Student: What stands out at this site?

Tutor: A phenylalanine on one of the target's loops, in a patch of prolines and valines bordered by acidic residues.

Student: The target is a DUF4280 domain-containing protein from Planctomycetota: MAGNAVNSGTSTIKCSYGSAPVPFLNVENPSYMVGETPGGTIGNAIPFTNIPTFGQCMCMDNPENAAFDETGVYAPCVPVTESWIPDEPNITFQGLPVLDKATKCMCDWGGEISVETASEIGDFVS

The starting design is a helical minibinder of 94 residues: NEVLRELRRRVYEVVKEFLKREAKGGIRLSEADLEVVLLIARAYSNKAFYRRYGREYRREGIVEISEEELEKVIEEALEKARENLRLYIRARNQ

Structure prediction before any mutation:
């Protein structure tokens, strides 16, 4: 449901060119909690630290896929990401918009990273 | 592309020296963690290159830059890679 906050380990994310959904991770900024694990902000888009590999990358604009026409094998996903695009930019933690079910992130190859499952906790701050 | 290959090589060498210093500090990484660390280095090398030269490379098939320009791209890649690597390594060794 849009507006539900994303938290570490239990929430999952997916990429439009990835082969599998993966957990969202935030172990480095435990100050903002959503239930029993840290929640996320738009700054939590660090490759591997926050956004694990989505398995294989099926995007042909990814230069690592140059050999696909010969091999039939997609390259491993190496997420190249910077920041999430906030859904509710006015809902912040320490000045950074928080992540929720509707938040998106774009990798540099054009893959859309989205929330597959979020927490059941709203992303409001009162 | 010879510039991208050299960029990756030089970033990789610096990351390897970083790992040696962390190992002397008692940090222990599995072989799988080491592979991830190297993929992080590759990700930021690709990002720095394509941010600056991606349009030219797609249009021309080749990019030629000065050593001074290459040093700037290396520094950009390393700045981001080191921050990510410190966070990743800390998370894996808690």
């Amino acid at each position: 449901m849009a507006g539900n906050a994303v938290n570490s380990g239990t929430s999952t994310i997916k990429c439009s060119y990835g082969s599998a959904p993966v957990p969202f991770l935030n172990v480095e900024n435990p100050s903002y909690m959503v239930g029993e694990t840290p929640g996320g902000t738009i700054g939590n888009a660090i490759p591997f630290t926050n956004i694990p590999t989505f398995g294989q990358c099926m995007c042909m604009d990814n230069p690592e896929n140059a050999a696909f026409d010969e091999t039939g094998v997609y390259a491993p996903c190496v997420p190249v990401t910077e920041s999430w695009i906030p859904d509710e930019p006015n809902i912040t933690f320490q000045g950074l918009p928080v992540l929720d079910k509707a938040t998106k992130c774009m990798c540099d190859w054009g893959g859309e990273i989205s929330v597959e499952t979020a927490s059941e906790i709203g992303d409001f701050v009162s | 592309n010879e510039v991208l290959r050299e960029l990756r090589r030089r970033v990789y060498e610096v990351v390897k020296e970083f790992l040696k210093r962390e190992a002397k500090g008692g940090i222990r990484l599995s072989e799988a963690d080491l592979e991830v660390v190297l993929l992080i280095a590759r990700a930021y090398s690709n990002k720095a290159f394509y941010r600056r030269y991606g349009r030219e490379y797609r249009r021309e098939g080749i990019v030629e830059i000065s050593e001074e320009e290459l040093e700037k791209v290396i520094e950009e890649a390393l700045e981001k890679a080191r921050e990510n690597l410190r966070l990743y390594i800390r998370a894996r060794n808690q």

Tutor: Every structure we discuss, and every gain or loss, is computed rather than measured. Each candidate is compared with the template, the best design so far.

Student: What happens with the binder swaps Leu39Pro and Ala91Phe?

Tutor: They give a much poorer predicted binder, with no reliable placement on the target. In helix 2, Leu39 rests on target Val78; in helix 3, Ala91 grazes target Val27. Proline probably disrupts the helix, though the swaps are not separated.

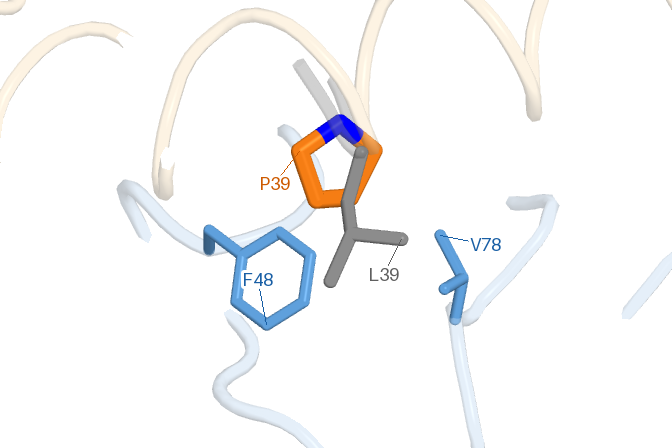
Leu39Pro near target Phe48 and Val78, with the old side chain gray, the new one orange and target residues blue. Throughout, dashed lines are the polar contacts of just the one model drawn; a bond that most other predictions lack is treated as absent in the text.

Student: And Asn84Gln?

Tutor: That candidate is a far poorer predicted binder, its position uncertain. Asn84, in helix 3, touches target Ile46 and hydrogen-bonds to the backbone of target Pro47. An extra methylene may push the amide out of register.

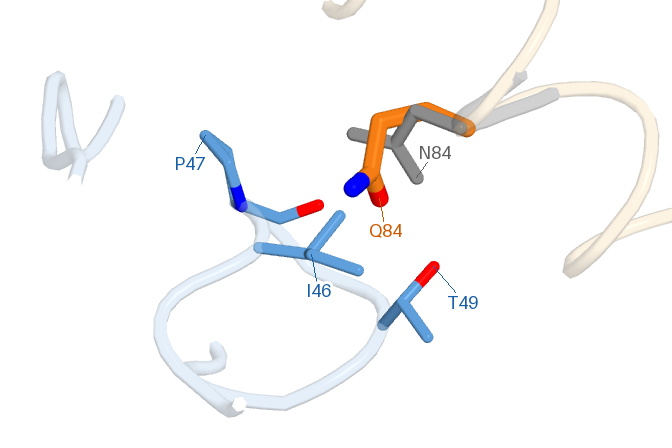
Asn84Gln, overlaid on the template's pose, near target Ile46 and Pro47.

Student: What about Arg42Lys with Tyr88His?

Tutor: The result is a poorer predicted binder without a dependable pose. Arg42 in helix 2 forms a salt bridge with target Glu64, and Tyr88 in helix 3 lies against target Phe48. Both replacements are smaller, and either could be responsible.

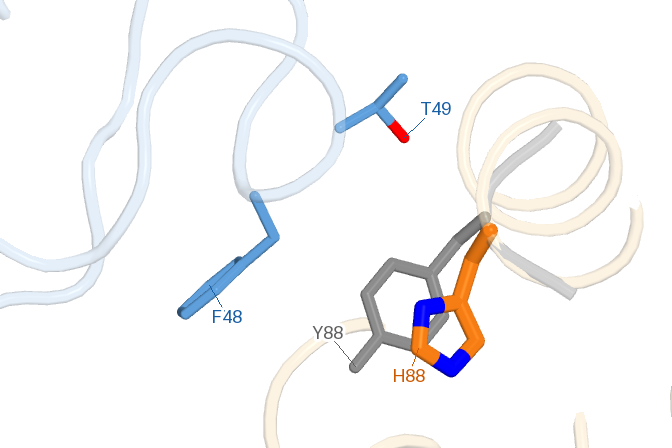
Tyr88His, overlaid on the template's pose, near target Phe48 and Thr49.

Student: How does Ala43Val fare?

Tutor: It makes a much poorer predicted binder, with no settled orientation. Ala43 in helix 2 sits against target Val78, where there seems to be little room for a branched side chain.

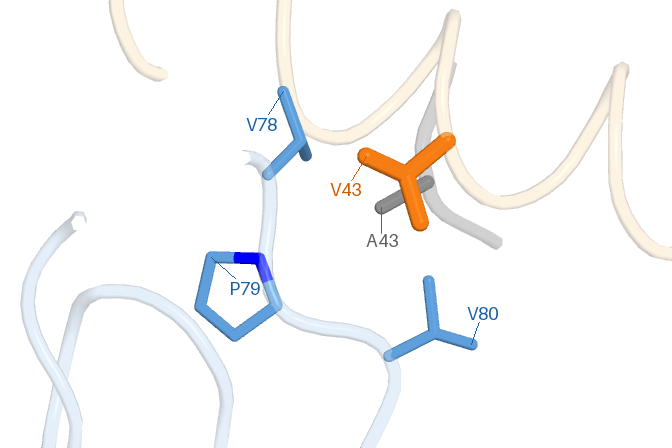
Ala43Val beside target Val78, Pro79 and Val80.

Student: And Val36Ile with Ala43Trp?

Tutor: This too is a far poorer predicted binder that cannot be placed reliably. Val36 in helix 2 contacts target Phe48. Tryptophan plausibly crowds the spot where valine already fares badly, but Val36Ile may contribute.

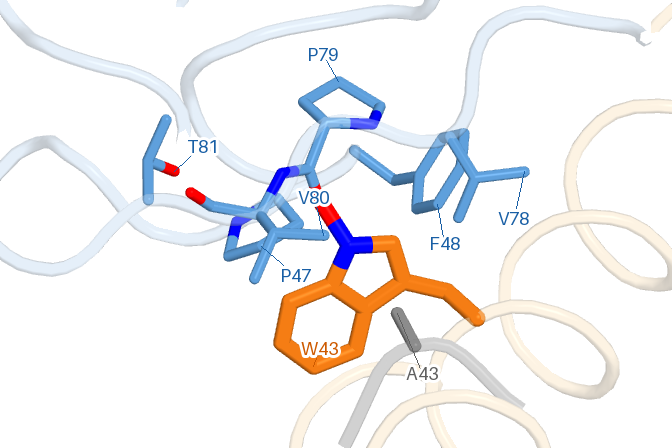
Ala43Trp among target Phe48, Val78 and Val80.

Student: What does Asn84His do?

Tutor: It yields a much poorer predicted binder, again with an unresolved pose. Histidine can hydrogen-bond, but its rigid ring may not reproduce asparagine's bond to the target's Pro47 backbone.

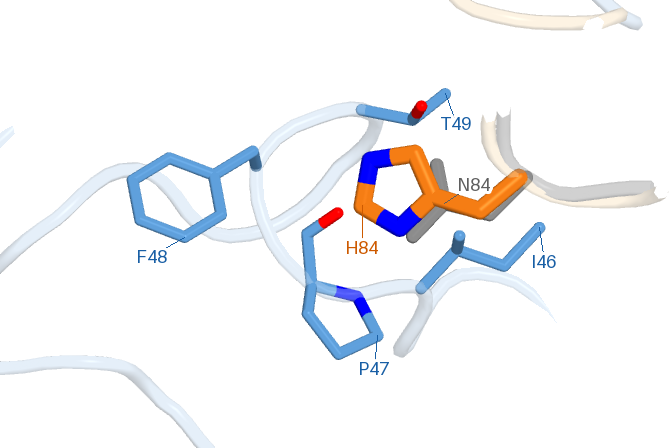
Asn84His, overlaid on the template's pose, near target Ile46 and Pro47.

Student: And Lys47Arg?

Tutor: That gives a better predicted binder and becomes the template. Lys47 in helix 2 touches target Val80 and pairs with target Glu82 and Asp108. Arginine keeps Val80 and the Glu82 bridge, while binder Arg51 now bridges both acids and binder Lys80 lets go of Glu82. The benefit may come from this rearranged charge network.

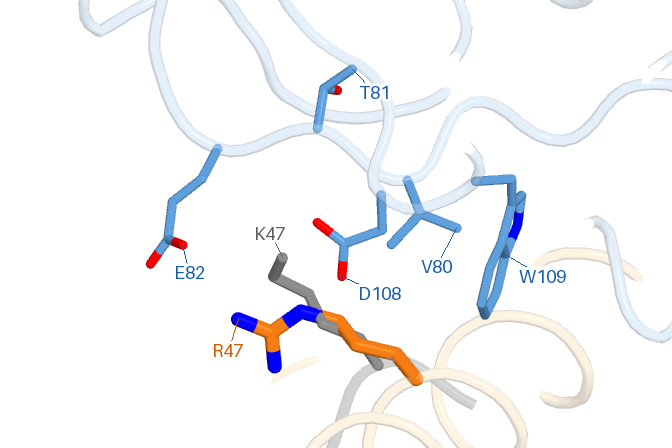
Lys47Arg near target Val80, Glu82 and Asp108.

Student: What about Leu4Phe with Gly25Lys?

Tutor: Together they make a poorer predicted binder. Neither helix 1 position has a lasting target contact in the template. Phe4 reaches target Pro63 and Lys25 finds no partner, while binder Arg51 loses its bridge to target Asp108.

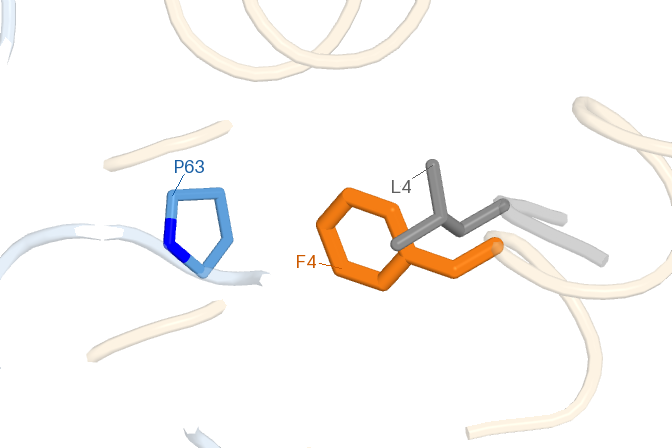
Leu4Phe near target Pro63, with the old binder overlaid on the new pose.

Student: And Leu4Phe alone?

Tutor: It is also a poorer predicted binder. The ring again meets target Pro63, but binder Arg42 stops packing against target Glu64. The new contact may come at the cost of the fit nearby.

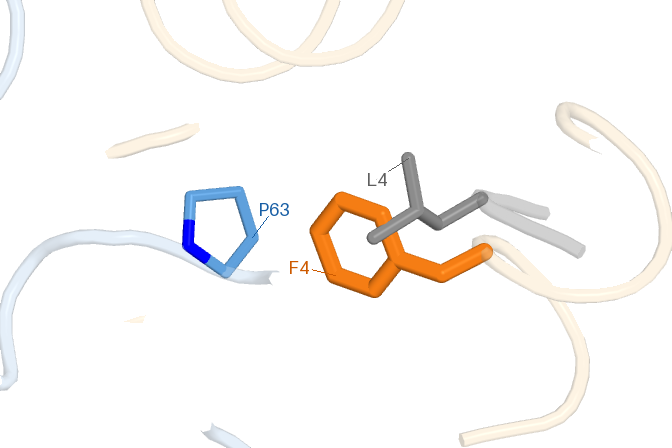
Leu4Phe alone near target Pro63, with the old binder overlaid on the new pose.

Student: How about Tyr88Thr?

Tutor: A poorer predicted binder results. Tyrosine covers target Phe48, whereas threonine only brushes target Pro47. Binder Arg47 gains contact with target Asp108, but binder Tyr44 and Asn84 lose their hold on Pro47, and Arg51 its bridge to target Glu82. The large ring probably steadies this side of the interface.

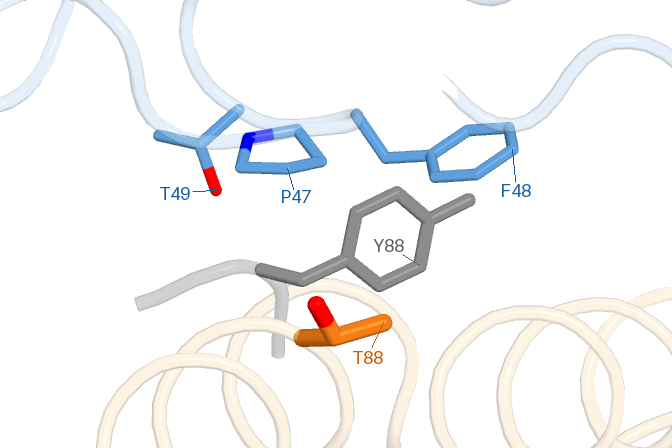
Tyr88Thr near target Pro47 and Phe48.

Student: What comes of Asn84Tyr with Leu87Val?

Tutor: The pair makes a better predicted binder, and both swaps enter the template. Tyr84 lies against target Ile46 and Pro47, exchanging the Pro47 hydrogen bond for one to the backbone of target Thr81. Leu87, in helix 3, only skims target Ile46 and Thr49, while Val87 nestles against target Glu28 and Ile46. Binder Tyr44 also gains target Val80 and a bond to the Thr81 backbone. The fit looks closer, but the credit cannot be divided.

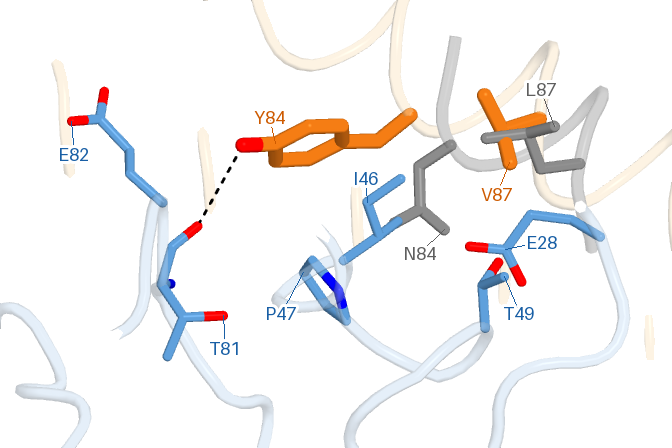
Asn84Tyr and Leu87Val near target Glu28, Ile46, Pro47 and Thr81.

Student: And Val36Gln with Leu39Ile?

Tutor: That candidate is a much poorer predicted binder, with no trustworthy pose. Glutamine brings a polar group to target Phe48, and isoleucine changes the shape facing target Val78. Either might spoil the hydrophobic fit.

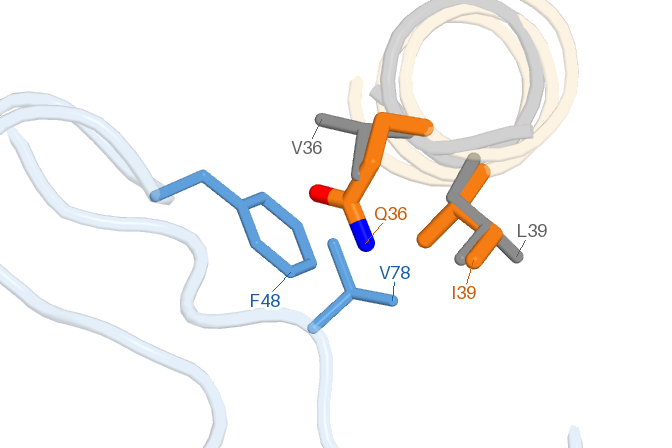
Val36Gln and Leu39Ile, overlaid on the template's pose, near target Phe48 and Val78.

Student: What does Arg8Val do?

Tutor: It leaves a poorer predicted binder. Arg8 reaches from helix 1 to a salt bridge with target Glu64, which short, uncharged valine cannot make. Binder Arg42 also loses packing on Glu64, Tyr50 on target Trp109, and Arg51 its bridge to target Glu82, suggesting that Arg8 helps anchor this edge.

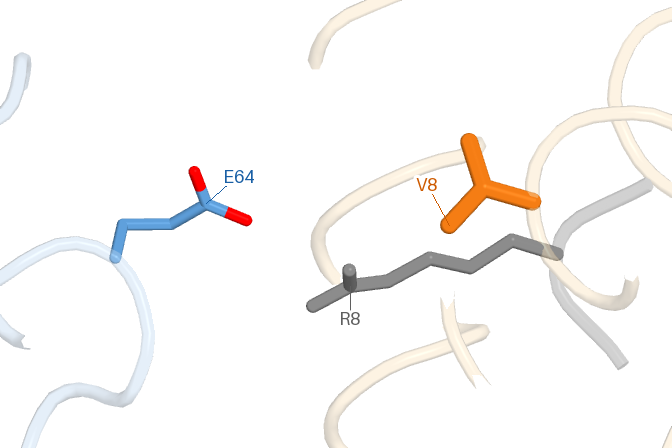
Arg8Val near target Glu64.

Student: And Arg58Asn with Tyr84Trp?

Tutor: They produce a poorer predicted binder. Arg58 in helix 2 bonds to the backbone of target Asp61, a link asparagine lacks. Trp84 contacts target Pro47 and Phe48 and bonds to the Pro47 backbone, but both it and binder Tyr44 lack the Thr81 bond. Either swap could account for the decline.

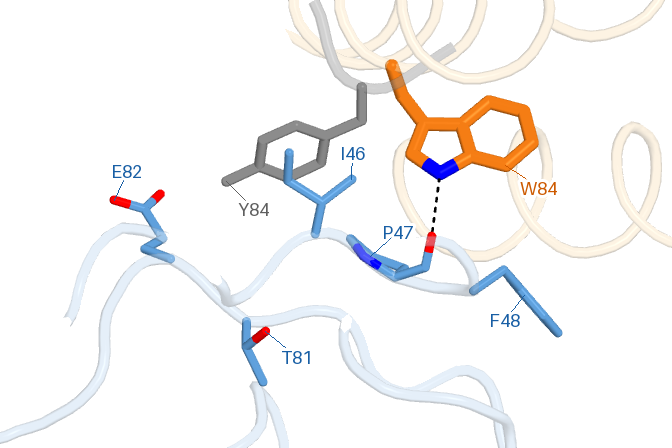
Tyr84Trp near target Pro47, Phe48 and Thr81.

Student: How does Arg47Glu turn out?

Tutor: It is a far poorer predicted binder, and its placement becomes doubtful. The template's arginine pairs with target Glu82 and Asp108, so glutamate probably replaces attraction with repulsion.

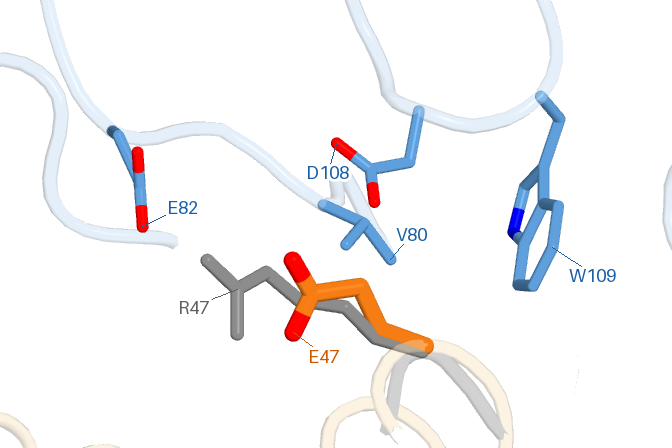
Arg47Glu, overlaid on the template's pose, near target Glu82 and Asp108.

Student: What about Tyr84Phe?

Tutor: Removing that hydroxyl gives a much poorer predicted binder. The ring still meets target Ile46 and Pro47, but the bond to the Thr81 backbone disappears. Binder Tyr44 also loses Thr81 and Pro47, and binder Arg47 leaves target Val80. The hydroxyl appears to hold a wider arrangement together.

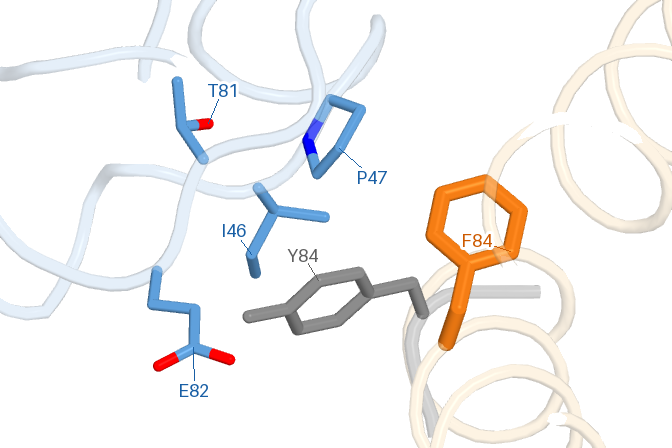
Tyr84Phe near target Ile46, Pro47 and Thr81.

Student: And Ala91Val?

Tutor: This one is a better predicted binder and takes over as the template. Alanine scarcely reaches target Glu28, while valine rests against both Val27 and Glu28. Its added methyl groups probably fill a gap at the rim.

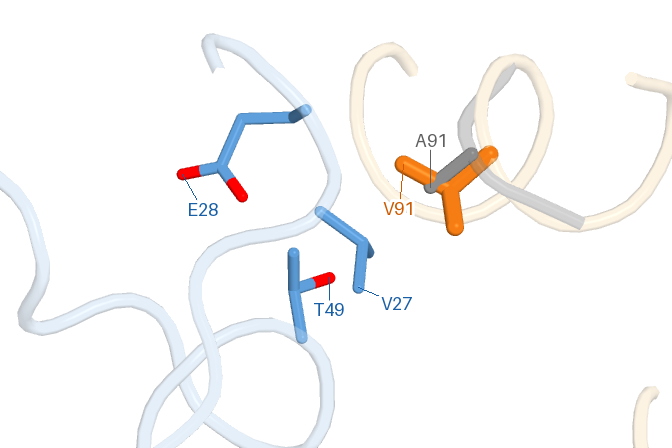
Ala91Val beside target Val27 and Glu28.

Student: What happens with Glu13Leu and Val36Ala?

Tutor: The outcome is a much poorer predicted binder. Position 13 in helix 1 has no stable target contact either way. Ala36 still touches target Phe48, and binder Ile40 gains contacts, but binder Leu39 and Ala43 lose target Val78, and Tyr44 loses target Pro47. The smaller side chain may let helix 2 shift, though Glu13Leu could matter too.

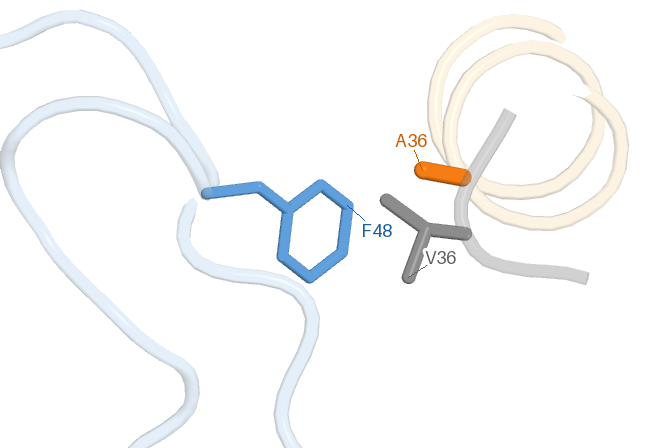
Val36Ala beside target Phe48.

Student: Which design comes out best overall?

Tutor: The one carrying Lys47Arg, Asn84Tyr, Leu87Val and Ala91Val, a far better predicted binder than the start, with a confidently modelled interface: NEVLRELRRRVYEVVKEFLKREAKGGIRLSEADLEVVLLIARAYSNRAFYRRYGREYRREGIVEISEEELEKVIEEALEKAREYLRVYIRVRNQ

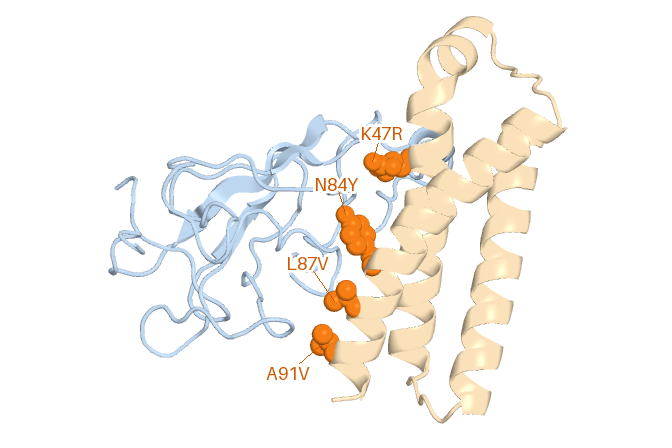
The whole final complex, with the target pale blue, the binder pale orange and side chains that differ from the start as orange spheres.

Student: So what does this target want from a binder?

Tutor: The predictions favor a closely fitted hydrophobic center. Binder Val36, Ile40 and Tyr88 surround target Phe48, while Leu39 and a small Ala43 meet target Val78. Tyrosines at binder positions 44 and 84 combine ring packing with hydrogen bonds to the target's Thr81 backbone. Compact valines at 87 and 91 suit the rim formed by target Val27, Glu28 and Ile46, and binder Asn46 and Tyr50 cover target Pro63 and Trp109.

Around that center they favor positive charge: binder Arg8 and Arg42 for target Glu64, and Arg47 and Arg51 for target Glu82 and Asp108. They disfavor an acid at binder position 47, extra bulk at 43, phenylalanine at 4, and losing Arg8, the ring at 88 or the hydroxyl at 84. Changes at 36 and 39 also look risky, although those appear only in paired swaps.